Side-chain swaps in a minibinder against a MarR family regulator

One isoleucine stood out on the target, a DNA-binding MarR family transcriptional regulator from Sphingomonas. It lay in a greasy stretch of helix, and side chains from both helices of an 87-residue minibinder gathered around it. Every structure and binding effect described here was computed, and none was measured.

Target sequence: MSYQRTDKNLLFGREDGSVVALSAEETALARSILSKLVTSIVSLSADPAAAVRREQSAVELARSVHHARRRRSEHFGPVLFSEPAWDMLLVLFIYGNRNEERLSVTRLAEYGDAQLTTAIRWLDYLESQRLIVRQQCEVDRRKYFVELSERGRTMMVSYFESLIDTL

Starting binder sequence: SEDEEDRELERRLRQKILENAFPVFDIQWDVNELVRNADDPDSEEVRKIIAKKFFIALKHHPKVMELDAELQEVIRRLRRRARARRQ

Here is the predicted structure of the unmutated complex.
């Protein structure tokens, strides 16, 4: 296949906006490369240890925020405050990346102080916003585990880092 | 001051990095979902969609790398000045 040198991106996109179909093998390679592009972005740092410390600081602040929200509900009563989506995002950020901690939908509903049906509705919305991913449990197909997507984790880190910068 | 200017530049670079990173993350998410939900993930229709999205990701990724390089220079300047103040 010959190609012209007018734009290094013309291999996959034509100037009329159409895209040349890839073979099945080329598509599998493209998906593998796409995964590597994501990994290279999440691994950016001249100092990997500094990147770990930045995330740990964000998680520590998130834990304080979560604790404060629970104290507020205890003090004023739970009826005044309801942010199940936020509380579930907090819990996923704090606990969801630690080793063997896989968080079920039921556990998340408990942390969000919400009925299971309400939690499922919010999880559907969070997934539609590409903030979480769900995986069916292999042993019990009625169970689902939830984790932050790369977008979700990046947004949580960014948010808490912005708060730390203002302290 | 130079530190205040560099801290503002750092914030802006981090924001621009996210603006270019999110499309790459979103494309991976969309492609994985497309493959999971498709009746025939190897069909020409699905492969064309993946190719189009992959092309877009290839446009954004170098921008992230360039912006990160600029960010690292800003961080290096901030560290250098902080060390000079301690000496």
């Amino acid at each position: 296949m010959s190609y012209q040198r007018t734009d290094k991106n013309l291999l996959f996109g034509r100037e009329d906006g159409s895209v040349v179909a890839l073979s099945a093998e080329e598509t599998a390679l493209a998906r593998s490369i796409l995964s590597k592009l994501v990994t290279s972005i999440v691994s950016l740092s001249a100092d990997p240890a500094a990147a770990v410390r930045r995330e740990q600081s964000a998680v520590e602040l998130a834990r304080s925020v979560h604790h404060a929200r629970r104290r507020r509900s205890e003090h004023f009563g739970p009826v005044l405050f309801s942010e199940p989506a936020w509380d579930m995002l907090l819990v996923l950020f704090i606990y969801g990346n630690r080793n063997e901690e896989r968080l079920s939908v039921t556990r998340l509903a408990e942390y969000g102080d919400a009925q299971l049906t309400t939690a499922i509705r919010w999880l559907d919305y969070l997934e539609s916003q590409r903030l979480i991913v769900r995986q069916q449990c292999e042993v019990d197909r009625r169970k689902y585990f939830v984790e932050l997507s790369e977008r979700g984790r990046t947004m949580m880190v960014s948010y808490f880092e912005s708060l730390i910068d203002t302290l | 001051s130079e530190d205040e200017e560099d801290r503002e530049l750092e914030r802006r670079l981090r924001q621009k990095i996210l603006e270019n990173a999110f499309p790459v993350f979103d494309i991976q998410w969309d492609v994985n979902e497309l493959v999971r939900n498709a009746d025939d993930p190897d069909s020409e229709e699905v492969r064309k969609i993946i190719a189009k999205k992959f092309f877009i990701a290839l446009k954004h990724h170098p921008k992230v790398m360039e912006l990160d390089a600029e960010l690292q220079e800003v961080i290096r300047r901030l560290r250098r000045r902080a060390r000079a103040r301690r000496q």

That isoleucine was target I41, and the nonpolar surface continued through L34, L37 and V38. Binder helix 1 also reached the target's charged E127, R130 and R151. Each variant was built on the working design, the best binder up to that point, and compared with it. Swap positions always refer to the binder.

The mutant with A to H at position 57 was expected to bind far less avidly than the working design. This helix 2 alanine had only grazed target L34 and L37, and with histidine no reliable complex was found. A bulky, polar ring probably fitted poorly beside those leucines.

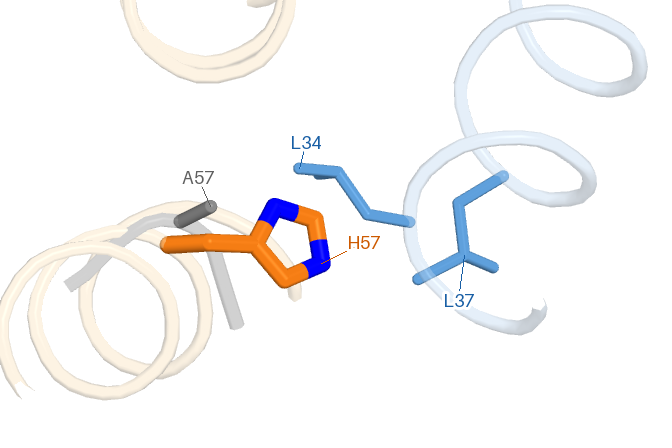
A to H at position 57 near target L34 and L37, with the old side chain gray, the new one orange and target residues blue. The close-ups each come from a single predicted structure, whose polar contacts are dashed; the text goes by what most predictions agree on, which may be fewer bonds.

Together, E to P at position 44 and K to I at position 59 made for a much worse predicted binder. In helix 2, E44 had brushed target A21 and K59 had no lasting contact, so lost contacts hardly explained why the placement became uncertain. Proline can disrupt a helix, but its effect was not isolated.

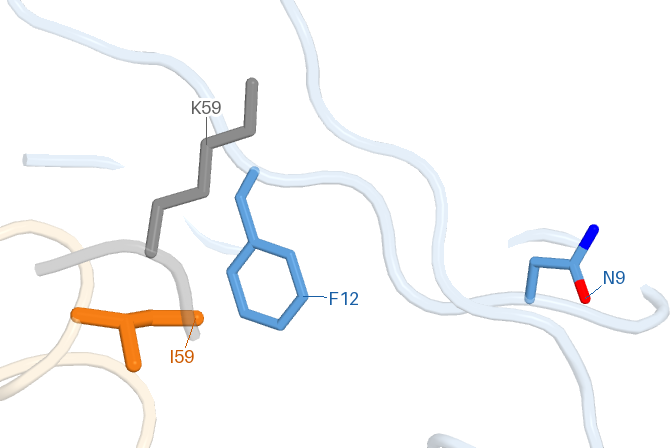
K to I at position 59, with target N9 and F12.

With A to G at position 51 and F to Y at position 55, predicted recognition was about equal to that of the working design. On helix 2, glycine gave up most of alanine's contact with target L22, while tyrosine rested on target F12 as phenylalanine had. The pair was tolerated but not kept.

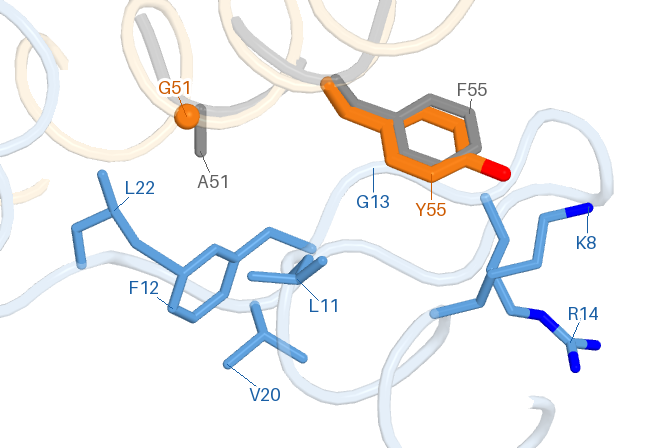
F to Y at position 55 and A to G at position 51, with target residues including F12 and L22.

Carrying E to M at position 44 and K to F at position 52, the binder was predicted to bind far worse. K52, on helix 2, had lain against target V19, and the variant had no dependable pose. A rigid ring may have been awkward there, though the methionine could also have been responsible.

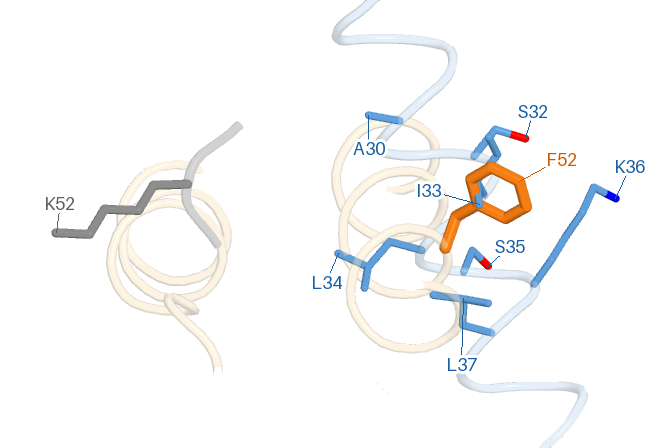
K to F at position 52, overlaid on the earlier design's pose, with target residues including I33, L34 and L37.

Modelling indicated that D to Y at position 26 with Q to M at position 72 greatly weakened the interface. D26, on helix 1, had sat against target R130 and formed a salt bridge with target R151, whereas Q72, on helix 2, had scarcely reached target A46. No convincing complex remained, plausibly because the arginines had lost an acidic partner.

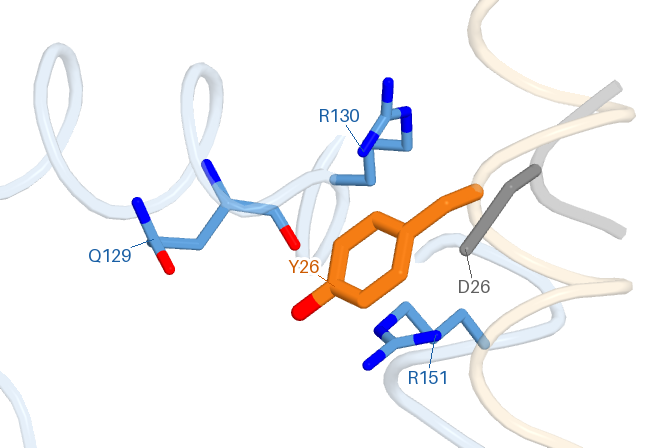
D to Y at position 26, overlaid on the earlier design's pose, with target Q129, R130 and R151.

The form with K to Q at position 52 performed on a par with the working design in the prediction. Glutamine lay against target V19 as lysine had, so the positive charge seemed dispensable. Binder F55 gained contact with target V19, and binder D26 lost its packing against target R151. The starting sequence remained the working design.

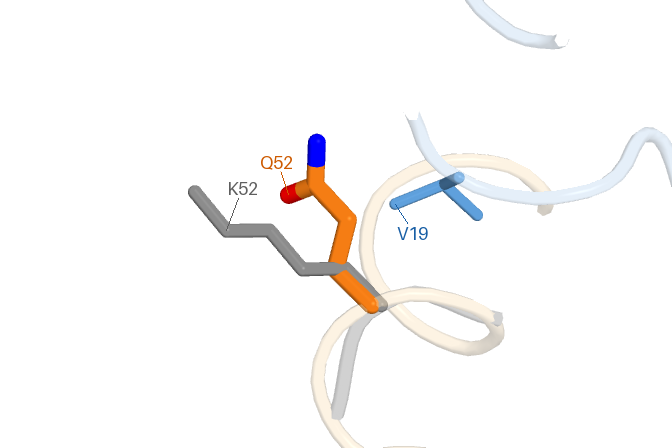
K to Q at position 52, with target V19.

The mutant with K to A at position 52 and D to N at position 68 was expected to bind more avidly. Alanine only skimmed target G17 and V19, while asparagine, on helix 2, kept aspartate's contact with target L44. Binder D26 again lost its packing against target R151. A neutral amide may have suited the leucine better than a charge, but neither swap was tested alone. Both entered the working design.

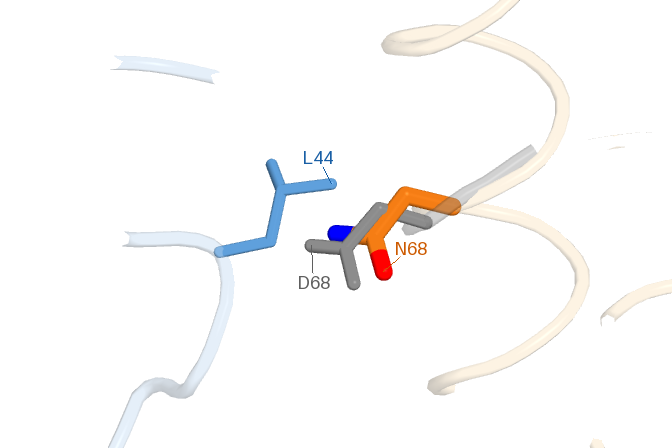
D to N at position 68, with target L44.

Combining F to W at position 25 with V to L at position 35 made for a worse predicted binder. On helix 1, F25 had nestled among target V38, I41, V42, E150, R151 and T154. Tryptophan lost V42 and E150, suggesting that the larger ring sat less well. Leucine kept valine's contact with target R31, though binder V31 lost its own, and new contacts with target T154 and S40 did not compensate.

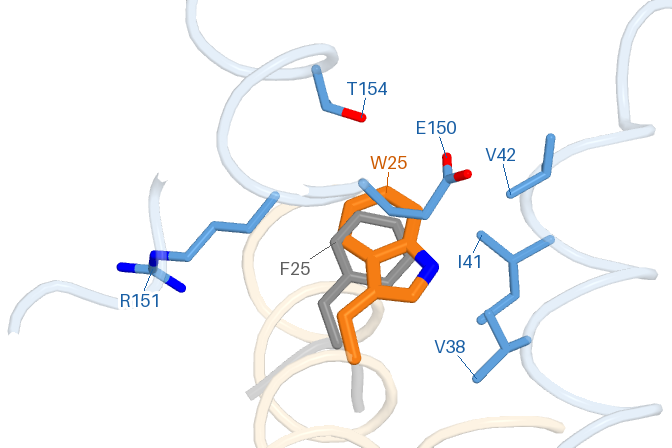
F to W at position 25, with target V38, I41, V42, E150, R151 and T154.

In the variant with D to W at position 30, computed recognition was far poorer. This helix 1 aspartate had formed a salt bridge with target R130, and with tryptophan the binder found no trustworthy placement. The swap came alone, so the position clearly mattered, through lost charge, added bulk or both.

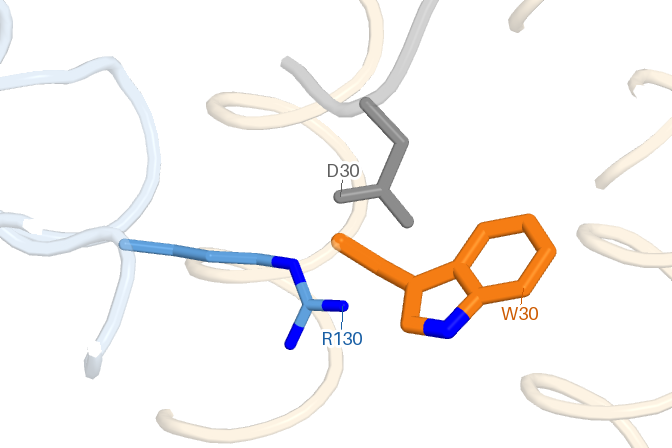
D to W at position 30, overlaid on the earlier design's pose, with target R130.

Carrying A to I at both positions 51 and 57, the binder was predicted to bind worse. I51 kept target L22 and reached target T27, while I57 pressed against target L34. More contact thus brought no benefit, perhaps because helix 2 needed small residues to sit close.

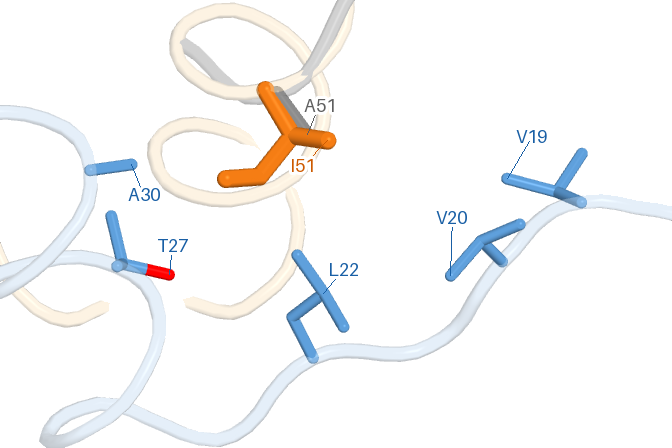
A to I at position 51, with target V19, V20, L22, T27 and A30.

In the calculation, A to L at both positions 51 and 52 severely weakened the interface. The alanines had faced target L22 and the G17 and V19 region, and the leucines left the pose unresolved. Crowding was again a reasonable inference, although position 52 had accommodated long, flexible lysine and glutamine.

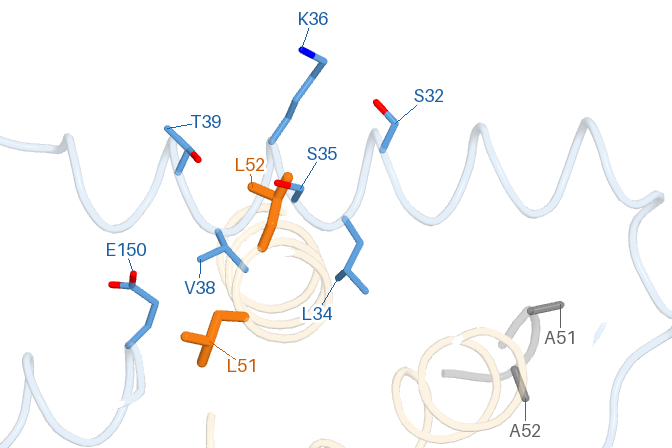
A to L at positions 51 and 52, overlaid on the earlier design's pose, with target residues including L34, S35 and V38.

The form with V to I at position 24 and D to E at position 26 was predicted to perform far worse. On helix 1, valine's firm contact with target I41 gave way to glancing ones with target L34, V38 and I41. Glutamate held neither target R130 nor R151, and the whole binder shifted. Even with charge and polarity conserved, slightly larger side chains apparently upset the fit.

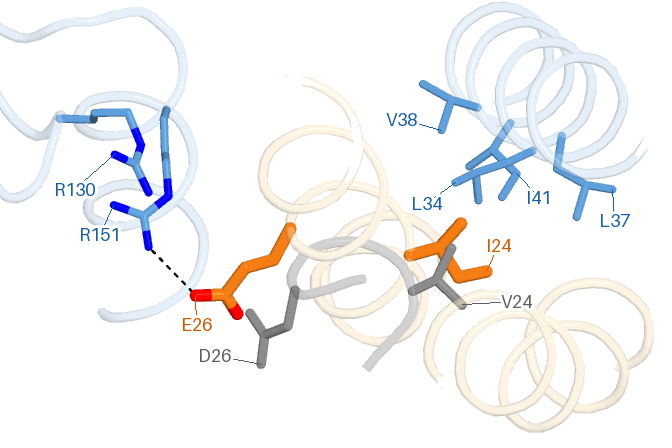
V to I at position 24 and D to E at position 26, with target residues including I41, R130 and R151.

The mutant with I to V at position 50 and A to L at position 51 was expected to bind far less avidly. I50, on helix 2, had leaned on target T27 and R31, and the variant could not be placed with confidence. Leucine at 51 had now accompanied two steep declines, which made it a suspect, though it was never tried alone.

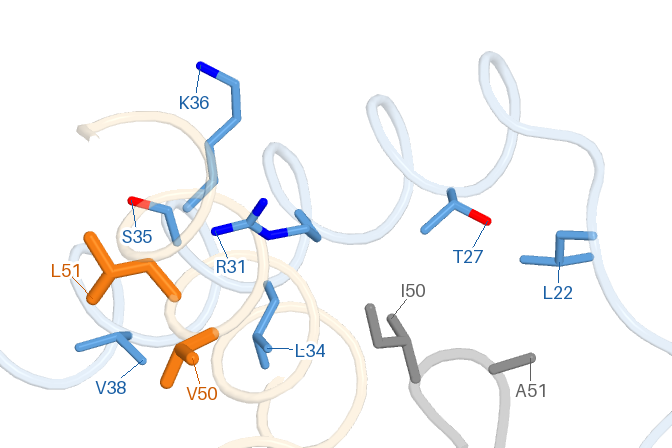
A to L at position 51 and I to V at position 50, overlaid on the earlier design's pose, with target residues including L22, T27 and R31.

Against the target, E to R at position 33 made for a better predicted binder. This helix 1 glutamate had sat near target E127, a like charge, and arginine formed a salt bridge with it instead. Turning repulsion into attraction was the likely reason, and the swap joined the working design.

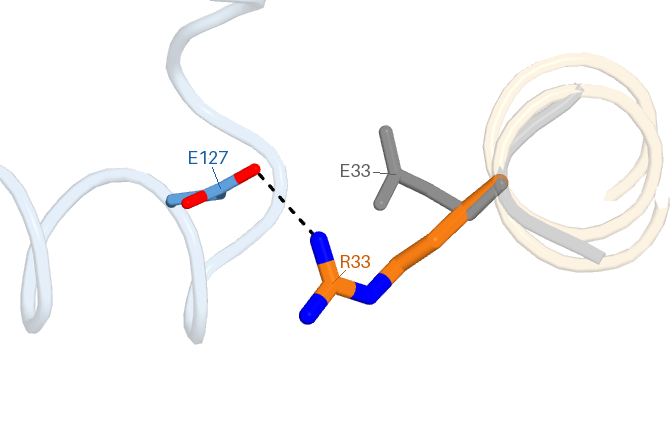
E to R at position 33, with target E127.

With A to V at position 21 and W to M at position 29, both in helix 1, predicted recognition was much poorer. W29 had lain against target E127 and R130 and hydrogen-bonded to the backbone of target I132, a bond methionine's side chain cannot donate. In a shifted pose, M29 met target Q56 instead, V21 kept target I41 and added V52, and binder N32 lost its hydrogen bond to target R31. Either swap could have driven the shift.

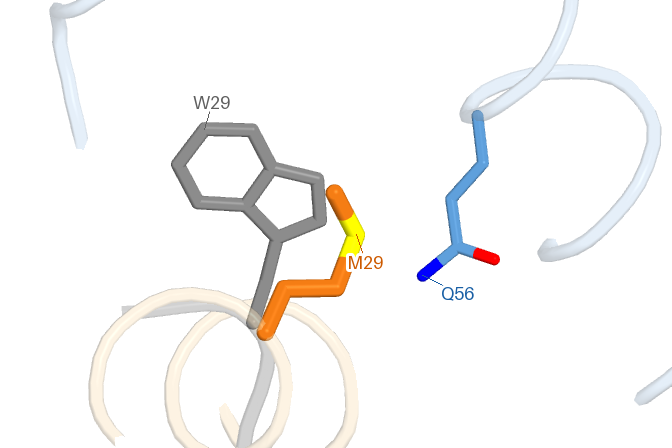
W to M at position 29, with target Q56 and the old binder overlaid on the new pose.

Carrying M to Q at position 65 and Q to F at position 72, the binder was predicted to bind better. On helix 2, glutamine gave up methionine's contact with target I41, kept target L44 and hydrogen-bonded to target S40. Phenylalanine settled on target A46, which Q72 had only brushed. Binder N68, L71 and I75 also gained contacts with target A46 or D47, suggesting that the helix now lay more snugly along that loop. The swaps shared the credit and both were kept.

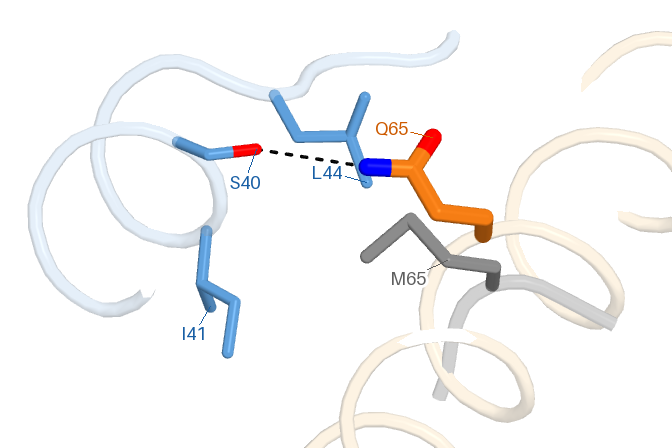
M to Q at position 65, with target S40, I41 and L44.

Modelling suggested that D to S at position 26 with F to Y at position 72 greatly weakened the interface. Serine lost the salt bridge to target R151 and hardly reached target R130. Tyrosine stayed on target A46, but the recently gained contacts of binder Q65, L71 and I75 disappeared. Every replacement of D26 had fared badly, though always alongside another swap.

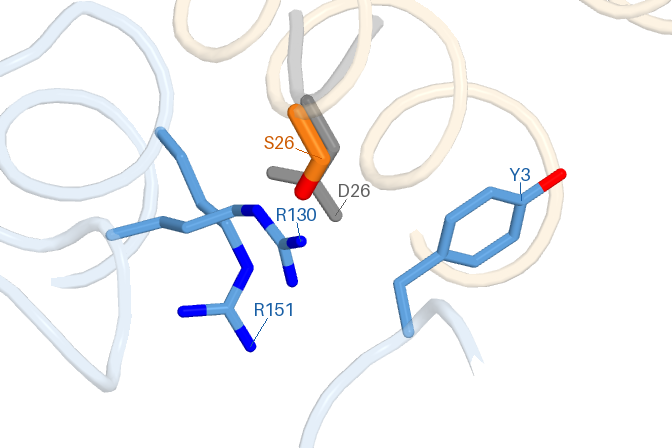
D to S at position 26, with target Y3, R130 and R151.

The form with H to Y at position 61 was computed to perform about as well as the working design. On helix 2, tyrosine preserved histidine's contacts with target L37 and I41 and its hydrogen bond to target S40, while binder Q65 lost its bond to that serine. The exchange seemed even, and histidine stayed.

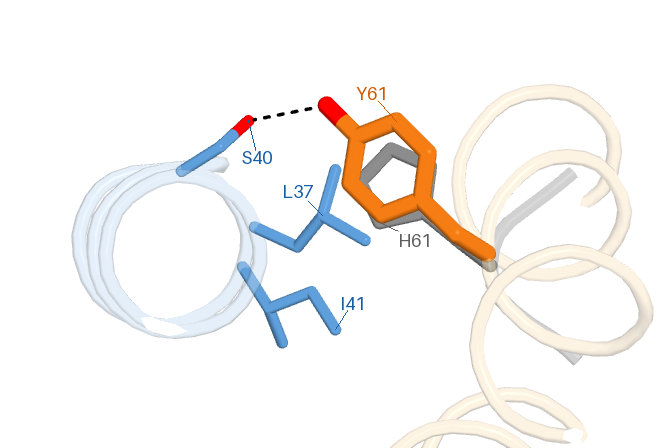
H to Y at position 61, with target L37, S40 and I41.

The best design overall carried R33, A52, Q65, N68 and F72. It was predicted to bind far better than the starting binder, with a confidently modelled interface.

Final binder sequence: SEDEEDRELERRLRQKILENAFPVFDIQWDVNRLVRNADDPDSEEVRKIIAAKFFIALKHHPKVQELNAELFEVIRRLRRRARARRQ

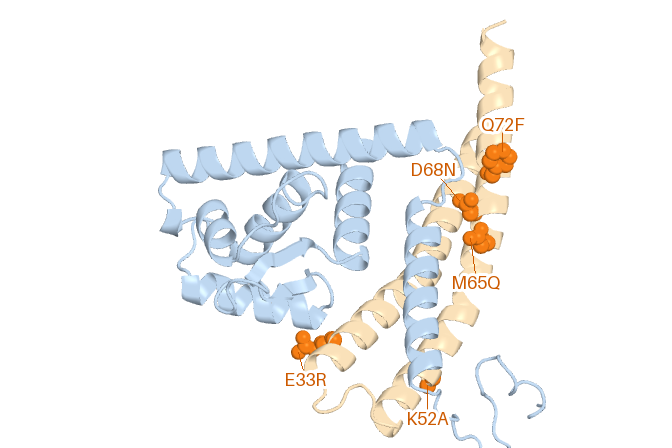
The final complex, with the target pale blue, the binder pale orange and side chains that differ from the start as orange spheres.

For this target, the predictions favored a closely fitted nonpolar core, with binder A21, V24, F25 and V64 around target I41. Beside it, they favored complementary charges on helix 1: aspartates at 26 and 30 for target R151 and R130, and arginine at 33 for target E127, with W29 retained between them. On helix 2, they favored small residues at 51 and 57, an aromatic ring at 55, hydrogen-bonding side chains at 61 and 65 for target S40, and N68 and F72 along the target's L44 to A46 loop. Although many swaps were tested only in pairs, the predictions argued against enlarging the core residues, adding bulk at 51 or 57, placing large hydrophobes at 52, replacing either aspartate, or facing target E127 with an acid.